The target is a trimeric autotransporter adhesin YadA-like head domain-containing protein from Halosimplex carlsbadense, possibly just one domain of it. The site consists mostly of strands and their adjoining loops, and the binder is an 81-residue minibinder with three helices.

Target sequence: MGDKAVGGGNRSTAVGAETSADGASSTAVGDGSTASQDDATAVGPEATATATGSVALGNVTASESDTTVVRGGVSGTDDGMVPLGSLENGEWAIGFDSNGDLVARAKDSDGNTGENTLVTT

Starting binder: DLIDEVFEKLLEWLEKKLGGKPMKLTPEQRAERARLIEEAIRLLLEIVEKKGGKASPELREQAREAAQKLFEFNRAVRRSQ

Modelled complex:
């Protein structure tokens, strides 16, 4: 357990310094994270999930019920065509971005990603 | 016409982005990659034309499978290097 972790909710989990898992069945993991309502999940430094069933991944705030907020976005999950976020160094993929545009993404040998819009919709 | 333009644009960009240590392909692998790219582009563009929401579940599954086959082909070749 980390310093000043507070698991105040029934069957809650709090791990990390200054974490607070106040909702029933809530989870707060990461320094300064807060899951303050039932079934809320906050994972990452200063992640904050303040609504029932909300999920905050990374240093973001999820303040609407049953809503997930992710820092940095979710790659490759819109429309389910190709998981662009799963690239290893030297790989590339084509698929749709969050705007619905057809794109190519690549990760070079240094781990740097790039994107090229093939068709704008 | 559009398929060919997208194919050429993709290949040129990939050469610039990844060309410092390119994946080595046999002539047979190069031909297979080209076929997979063309099939994936064709199906993905058909979904774009239909604005996603009107594309049938079958078309979406075909496009997903084509894009996945291309991705897995490239991964398998790269990992064998």
């Amino acid at each position: 357990m980390g310093d000043k972790a507070v698991g105040g909710g029934n069957r809650s989990t709090a791990v990390g310094a200054e974490t607070s898992a106040d909702g029933a069945s809530s989870t707060a993991v990461g320094d300064g994270s807060t899951a303050s309502q039932d079934d809320a999940t906050a994972v990452g430094p200063e992640a904050t999930a303040t609504a029932t069933g909300s999920v905050a991944l990374g240093n973001v705030t999820a303040s609407e019920s049953d809503t997930t907020v992710v820092r940095g976005g979710v790659s490759g999950t819109d429309d389910g065509m190709v998981p662009l976020g799963s690239l290893e160094n030297g790989e590339w993929a084509i698929g749709f971005d969050s705007n619905g545009d057809l794109v190519a993404r690549a990760k070079d040998s240094d781990g740097n990603t790039g994107e090229n819009t093939l068709v704008t919709t | 016409d559009l398929i060919d333009e997208v194919f050429e644009k993709l290949l040129e960009w990939l050469e610039k982005k990844l060309g410092g240590k390119p994946m080595k392909l046999t002539p047979e692998q190069r031909a297979e990659r080209a076929r997979l790219i063309e099939e994936a582009i064709r199906l993905l563009l058909e979904i774009v034309e239909k604005k996603g929401g009107k594309a049938s579940p079958e078309l979406r599954e075909q496009a997903r499978e084509a894009a996945q086959k291309l991705f897995e082909f490239n991964r398998a070749v790269r990992r064998s290097q």

All structures and outcomes here are computed, so real binding may differ.

## Positions 70 and 71

In the binder's third helix, L70 rests on target W92 and I94, and F71 on target L87, E91 and A93. What happens with L70->F and F71->Y?

Predicted binding is far weaker, and the starting design remains the current lead. No reliable pose emerges, so neither mutation can be singled out.

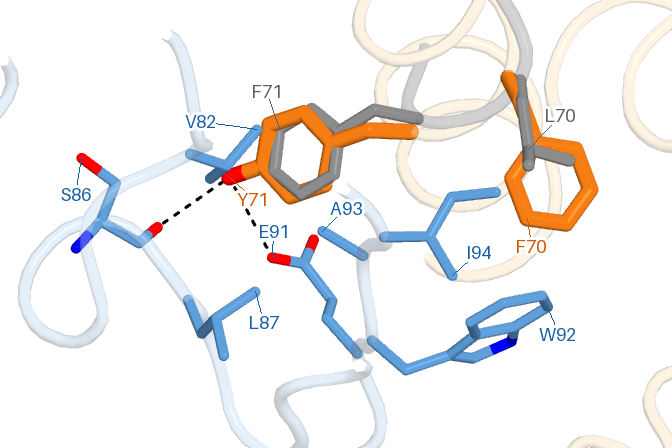
L70->F and F71->Y near target L87, W92 and I94, with old side chains gray, new ones orange and target residues blue. Dashes in these pictures mark polar contacts in a single prediction; the discussion ignores those that don't recur across predictions.

## Positions 48 and 67

Binder V48, in the second helix, contacts target F96 and T121, while A67, in the third, grazes target V82 and I94. How do V48->I and A67->M fare?

This design is predicted to bind more tightly and becomes the current lead. I48 adds target V119 and M67 reaches target G80, though binder R75 loses its salt bridge to target E88. Either longer hydrophobic side chain may be filling spare room.

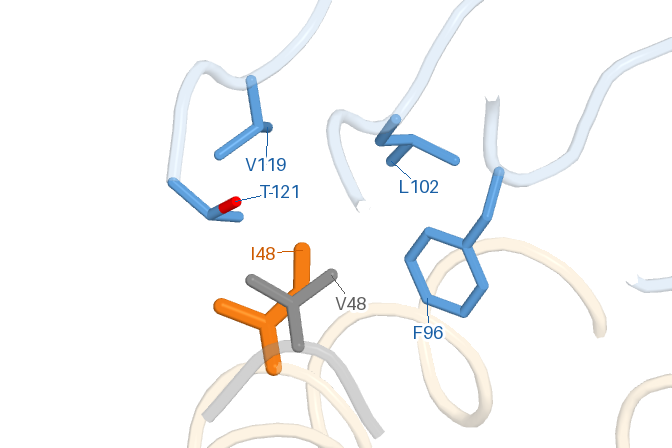
V48->I beside target F96, V119 and T121, with the old binder laid onto the new pose.

## Position 9

The binder's first helix places K9 against target L118, hydrogen-bonded to the backbone of T117. What does K9->W do?

The modelled interaction gets much weaker. Tryptophan only brushes target N116, so the rigid ring apparently replaces neither the hydrogen bond nor the packing.

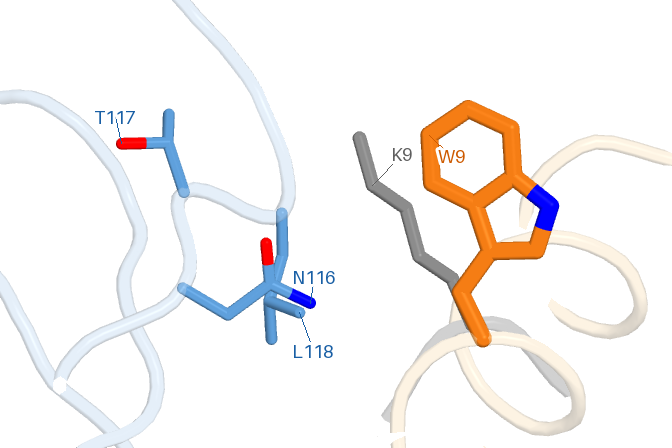
K9->W near target N116, T117 and L118.

## Position 44

Binder L44, in the second helix, lies against target I94, F96 and L102. What follows from L44->A?

The mutation is predicted to improve binding and is carried forward. Alanine keeps F96 and L102, while binder M67 gains target I94 and G95, and binder V6 gains target V119. A smaller side chain probably lets its neighbors settle closer.

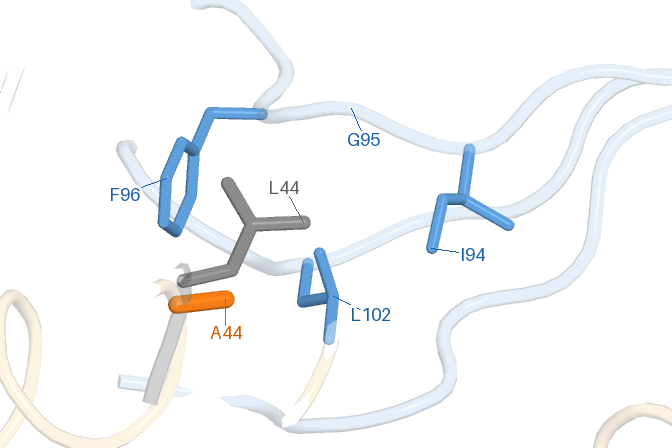
L44->A beside target I94, F96 and L102.

## Positions 13 and 79

Binder W13 spans target A104 to A106 and G114 to N116, and binder R79 forms a salt bridge with target E88. Where do W13->I and R79->K take the design?

It scores far below the current lead. K79 preserves the bridge, but I13 retains only N116, and binder K17 loses target D108. The missing ring is the likelier cause, although this pair cannot establish that.

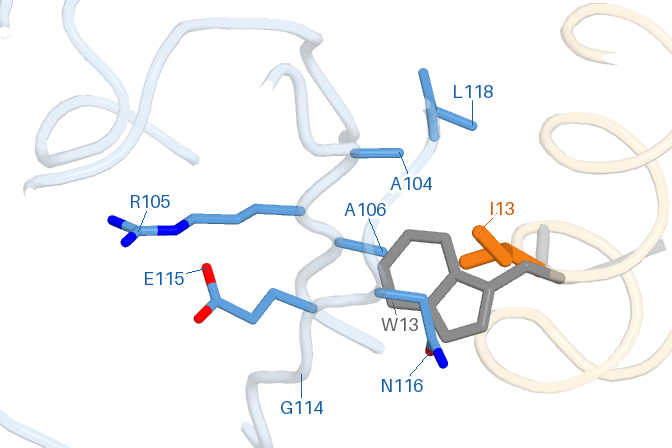
W13->I near target A104, A106 and N116.

## Position 17

Binder K17 touches target A106, D108 and T113, with a salt bridge to D108 and a hydrogen bond to the N112 backbone. How does K17->F compare?

Predicted binding is stronger, making this the current lead. F17 lies across target V69, A106, K107, D108, T113 and G114, and binder W13 gains target E64 and a hydrogen bond to T67. Broad ring packing seems to outweigh the lost polar bonds, which water would compete for anyway.

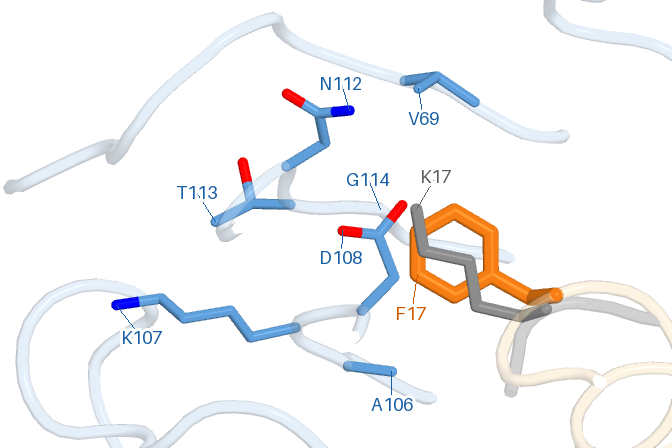
K17->F among target V69, A106 and D108, with the old binder laid onto the new pose.

## Position 40

Binder A40, in the second helix, only just reaches target I94. What comes of A40->W?

The design is predicted to bind much more weakly. W40 meets target I94, G95 and L102, but binder V6 loses target V119 and binder M67 loses target F96. The ring may wedge the surfaces apart.

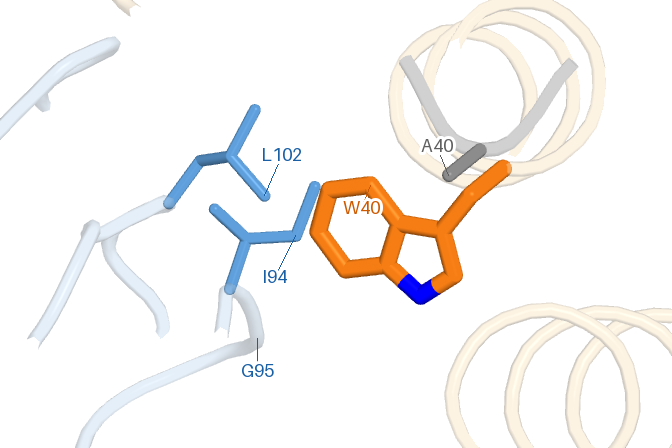
A40->W beside target I94, G95 and L102.

## Position 6

Binder V6 sits on target L118 and V119. How does the interface respond to V6->W?

The modelled interaction gets weaker. Tryptophan adds target L102, yet binder I37 and N74 both lose target W92, suggesting that the bulk shifts the binder.

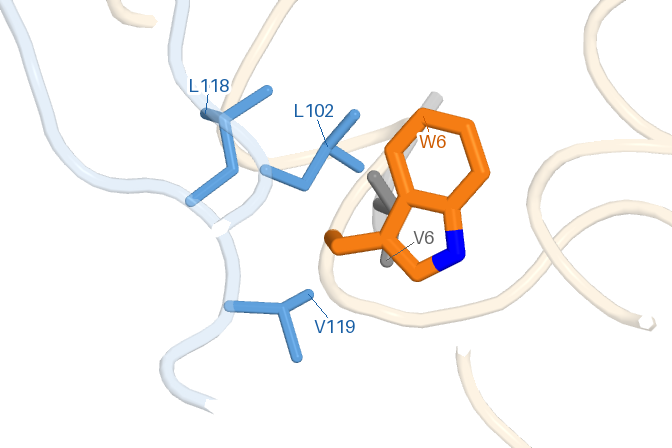
V6->W near target L102, L118 and V119.

## Positions 10 and 70

Binder L10 and L70 both contact target W92 and I94, and L10 also reaches L118. What is the effect of L10->A with L70->I?

Together they are predicted to impair binding. A10 keeps only L118 and I70 only W92. Both let go of I94, plausibly loosening the hydrophobic center.

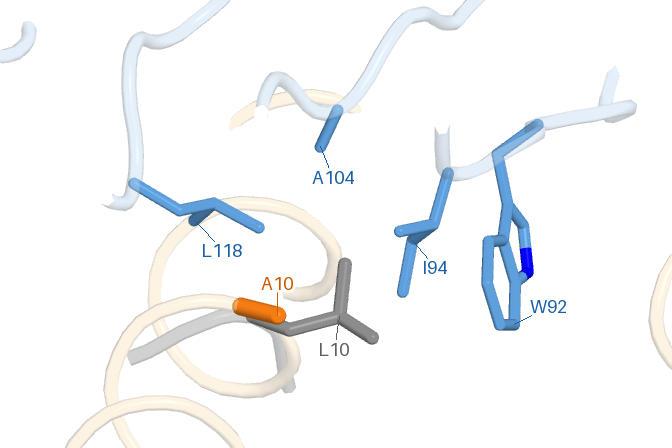
L10->A beside target W92, I94 and L118.

## Position 13

Binder W13 now covers target E64, T67, A104, A106 and G114 to N116, and hydrogen-bonds to T67. What about W13->L alone?

Predicted binding is far weaker. Leucine, like isoleucine earlier, touches only N116. Neither appears broad enough for this surface, and neither side chain can donate a hydrogen bond.

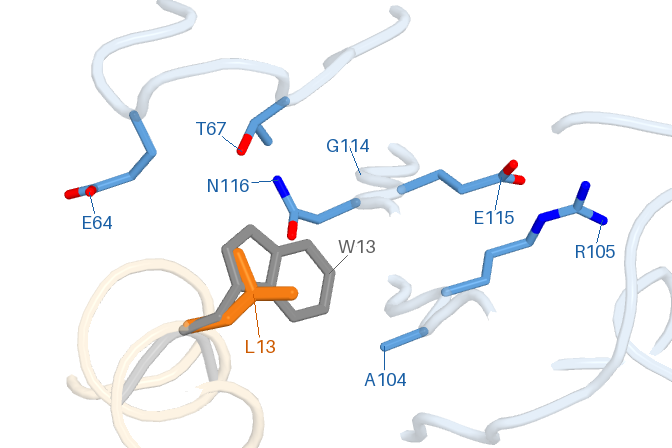
W13->L near target E64, T67 and N116.

## Position 45

Binder L45 has only a glancing contact with target V119. Does L45->F change anything?

The design scores level with the current lead and is not kept. Phenylalanine also just grazes V119, so the position seems peripheral.

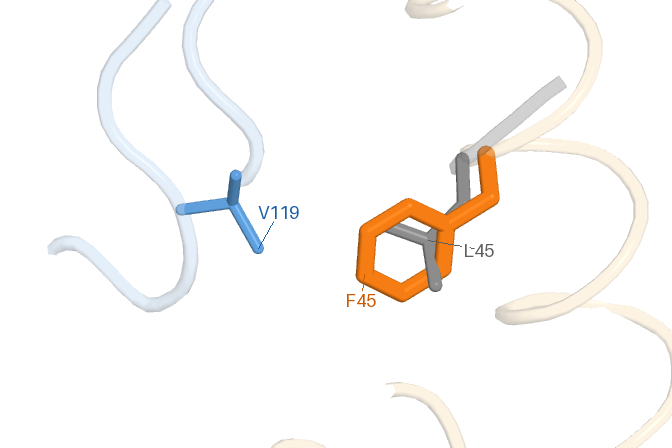
L45->F near target V119.

## Position 68

Binder Q68, in the third helix, brushes target V82. How does Q68->S turn out?

Predicted binding is essentially unchanged, and Q68 stays. Serine makes no lasting target contact, but there was probably little to lose.

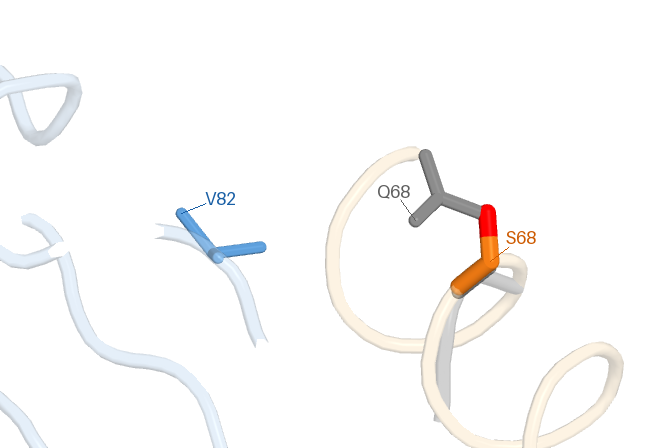
Q68->S near target V82.

## Positions 14 and 33

Binder L14 leans on target W92, while binder R33 has no persistent target contact. What do L14->P and R33->E bring?

The modelled interaction gets much weaker. P14 still meets W92 and E33 grazes it, but binder K9 loses its hydrogen bond to target T117, and binder V6 loses target V119. Proline may distort the first helix, though the charge reversal could also matter.

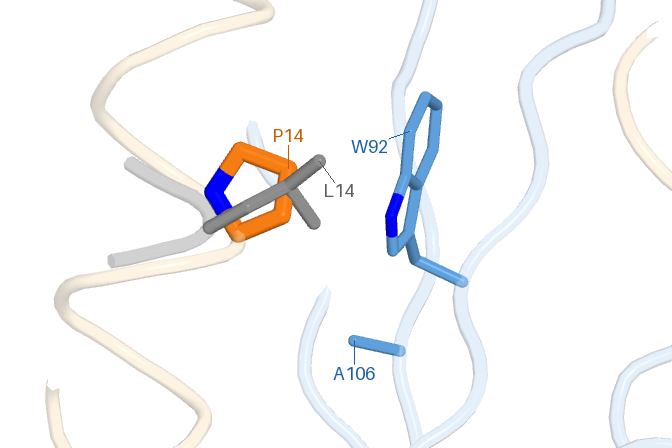
L14->P beside target W92 and A106.

## Positions 9 and 48

Binder K9 hydrogen-bonds to the target backbone at T117 and L118, and binder I48 contacts target F96, V119 and T121. How do K9->I and I48->Y perform?

This design scores below the current lead. Y48 adds packing on target D101 and L102 and hydrogen bonds to the backbone of G100 and L102, whereas I9 merely skims target N116 and L118. Losing lysine's bonds may outweigh those gains, but tyrosine's own effect is unknown.

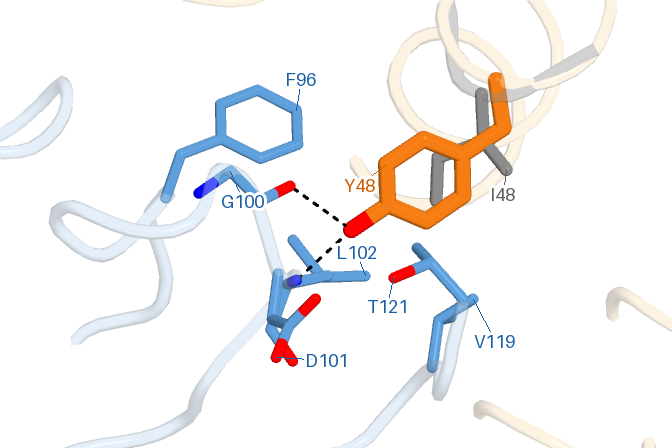
I48->Y near target F96, G100 and L102, with the old binder laid onto the new pose.

## Position 70

Binder L70 still rests on target W92 and I94. What does L70->H do by itself?

It is predicted to impair binding. Histidine keeps W92 but loses I94, and binder N74 loses W92. Given the earlier designs with phenylalanine and isoleucine, leucine's shape may matter as well as its hydrophobicity.

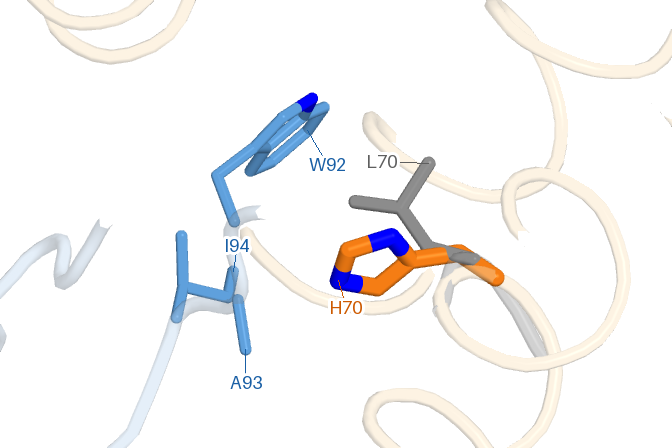
L70->H beside target W92, A93 and I94.

## Positions 17 and 67

Binder F17 covers target V69, A106 to D108, T113 and G114, and binder M67 lies along target I94 to F96. What results from F17->P and M67->Q?

The design is predicted to bind far more weakly. P17 hardly reaches D108, and Q67 loses F96. Lost ring packing, a disturbed helix and a polar group on a hydrophobic patch could all contribute.

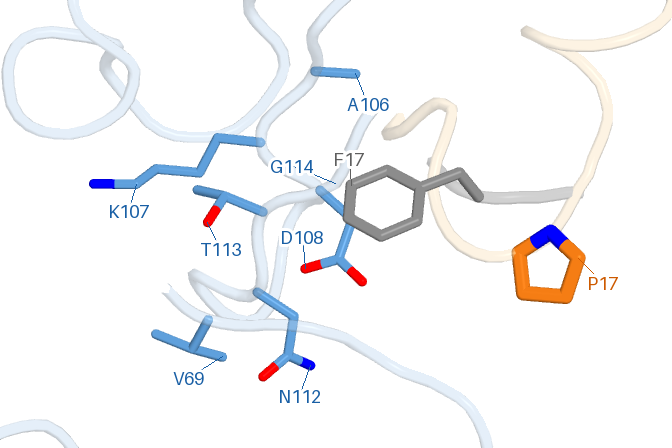
F17->P near target V69, A106 and D108.

## What the target wants

The best design carries K17->F, L44->A, V48->I and A67->M. It is predicted to bind far more tightly than the start, with a confidently modelled interface.

Final binder: DLIDEVFEKLLEWLEKFLGGKPMKLTPEQRAERARLIEEAIRLALEIIEKKGGKASPELREQAREAMQKLFEFNRAVRRSQ

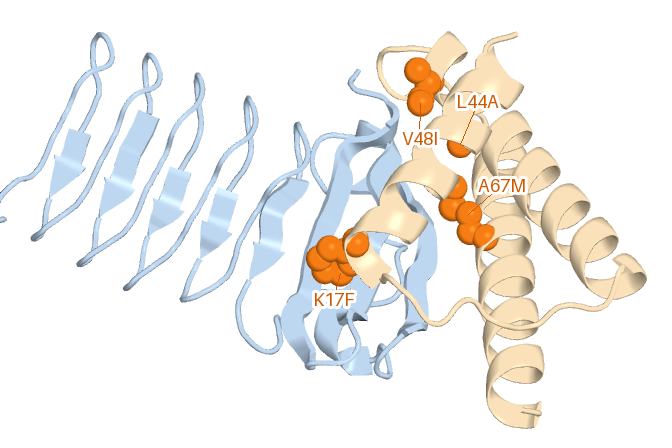
The final complex, with the target pale blue, the binder pale orange and side chains that differ from the start as orange spheres.

The predictions favor aromatic rings at binder positions 13 and 17, spread over the target surface around A106 and G114. They favor leucine at 70, and probably at 10, against target W92 and I94, and lysine at 9 to reach the target backbone. Near target F96 they prefer a small residue at 44, with I48 and M67 supported only as a pair. Binder R75 and R79 form salt bridges with target E91 and E88, though their value is not isolated.

Binder positions 45 and 68 appear tolerant. The predictions argue against tryptophan at 6, 9 or 40, aliphatic replacements for W13 and, less certainly, proline in the first helix.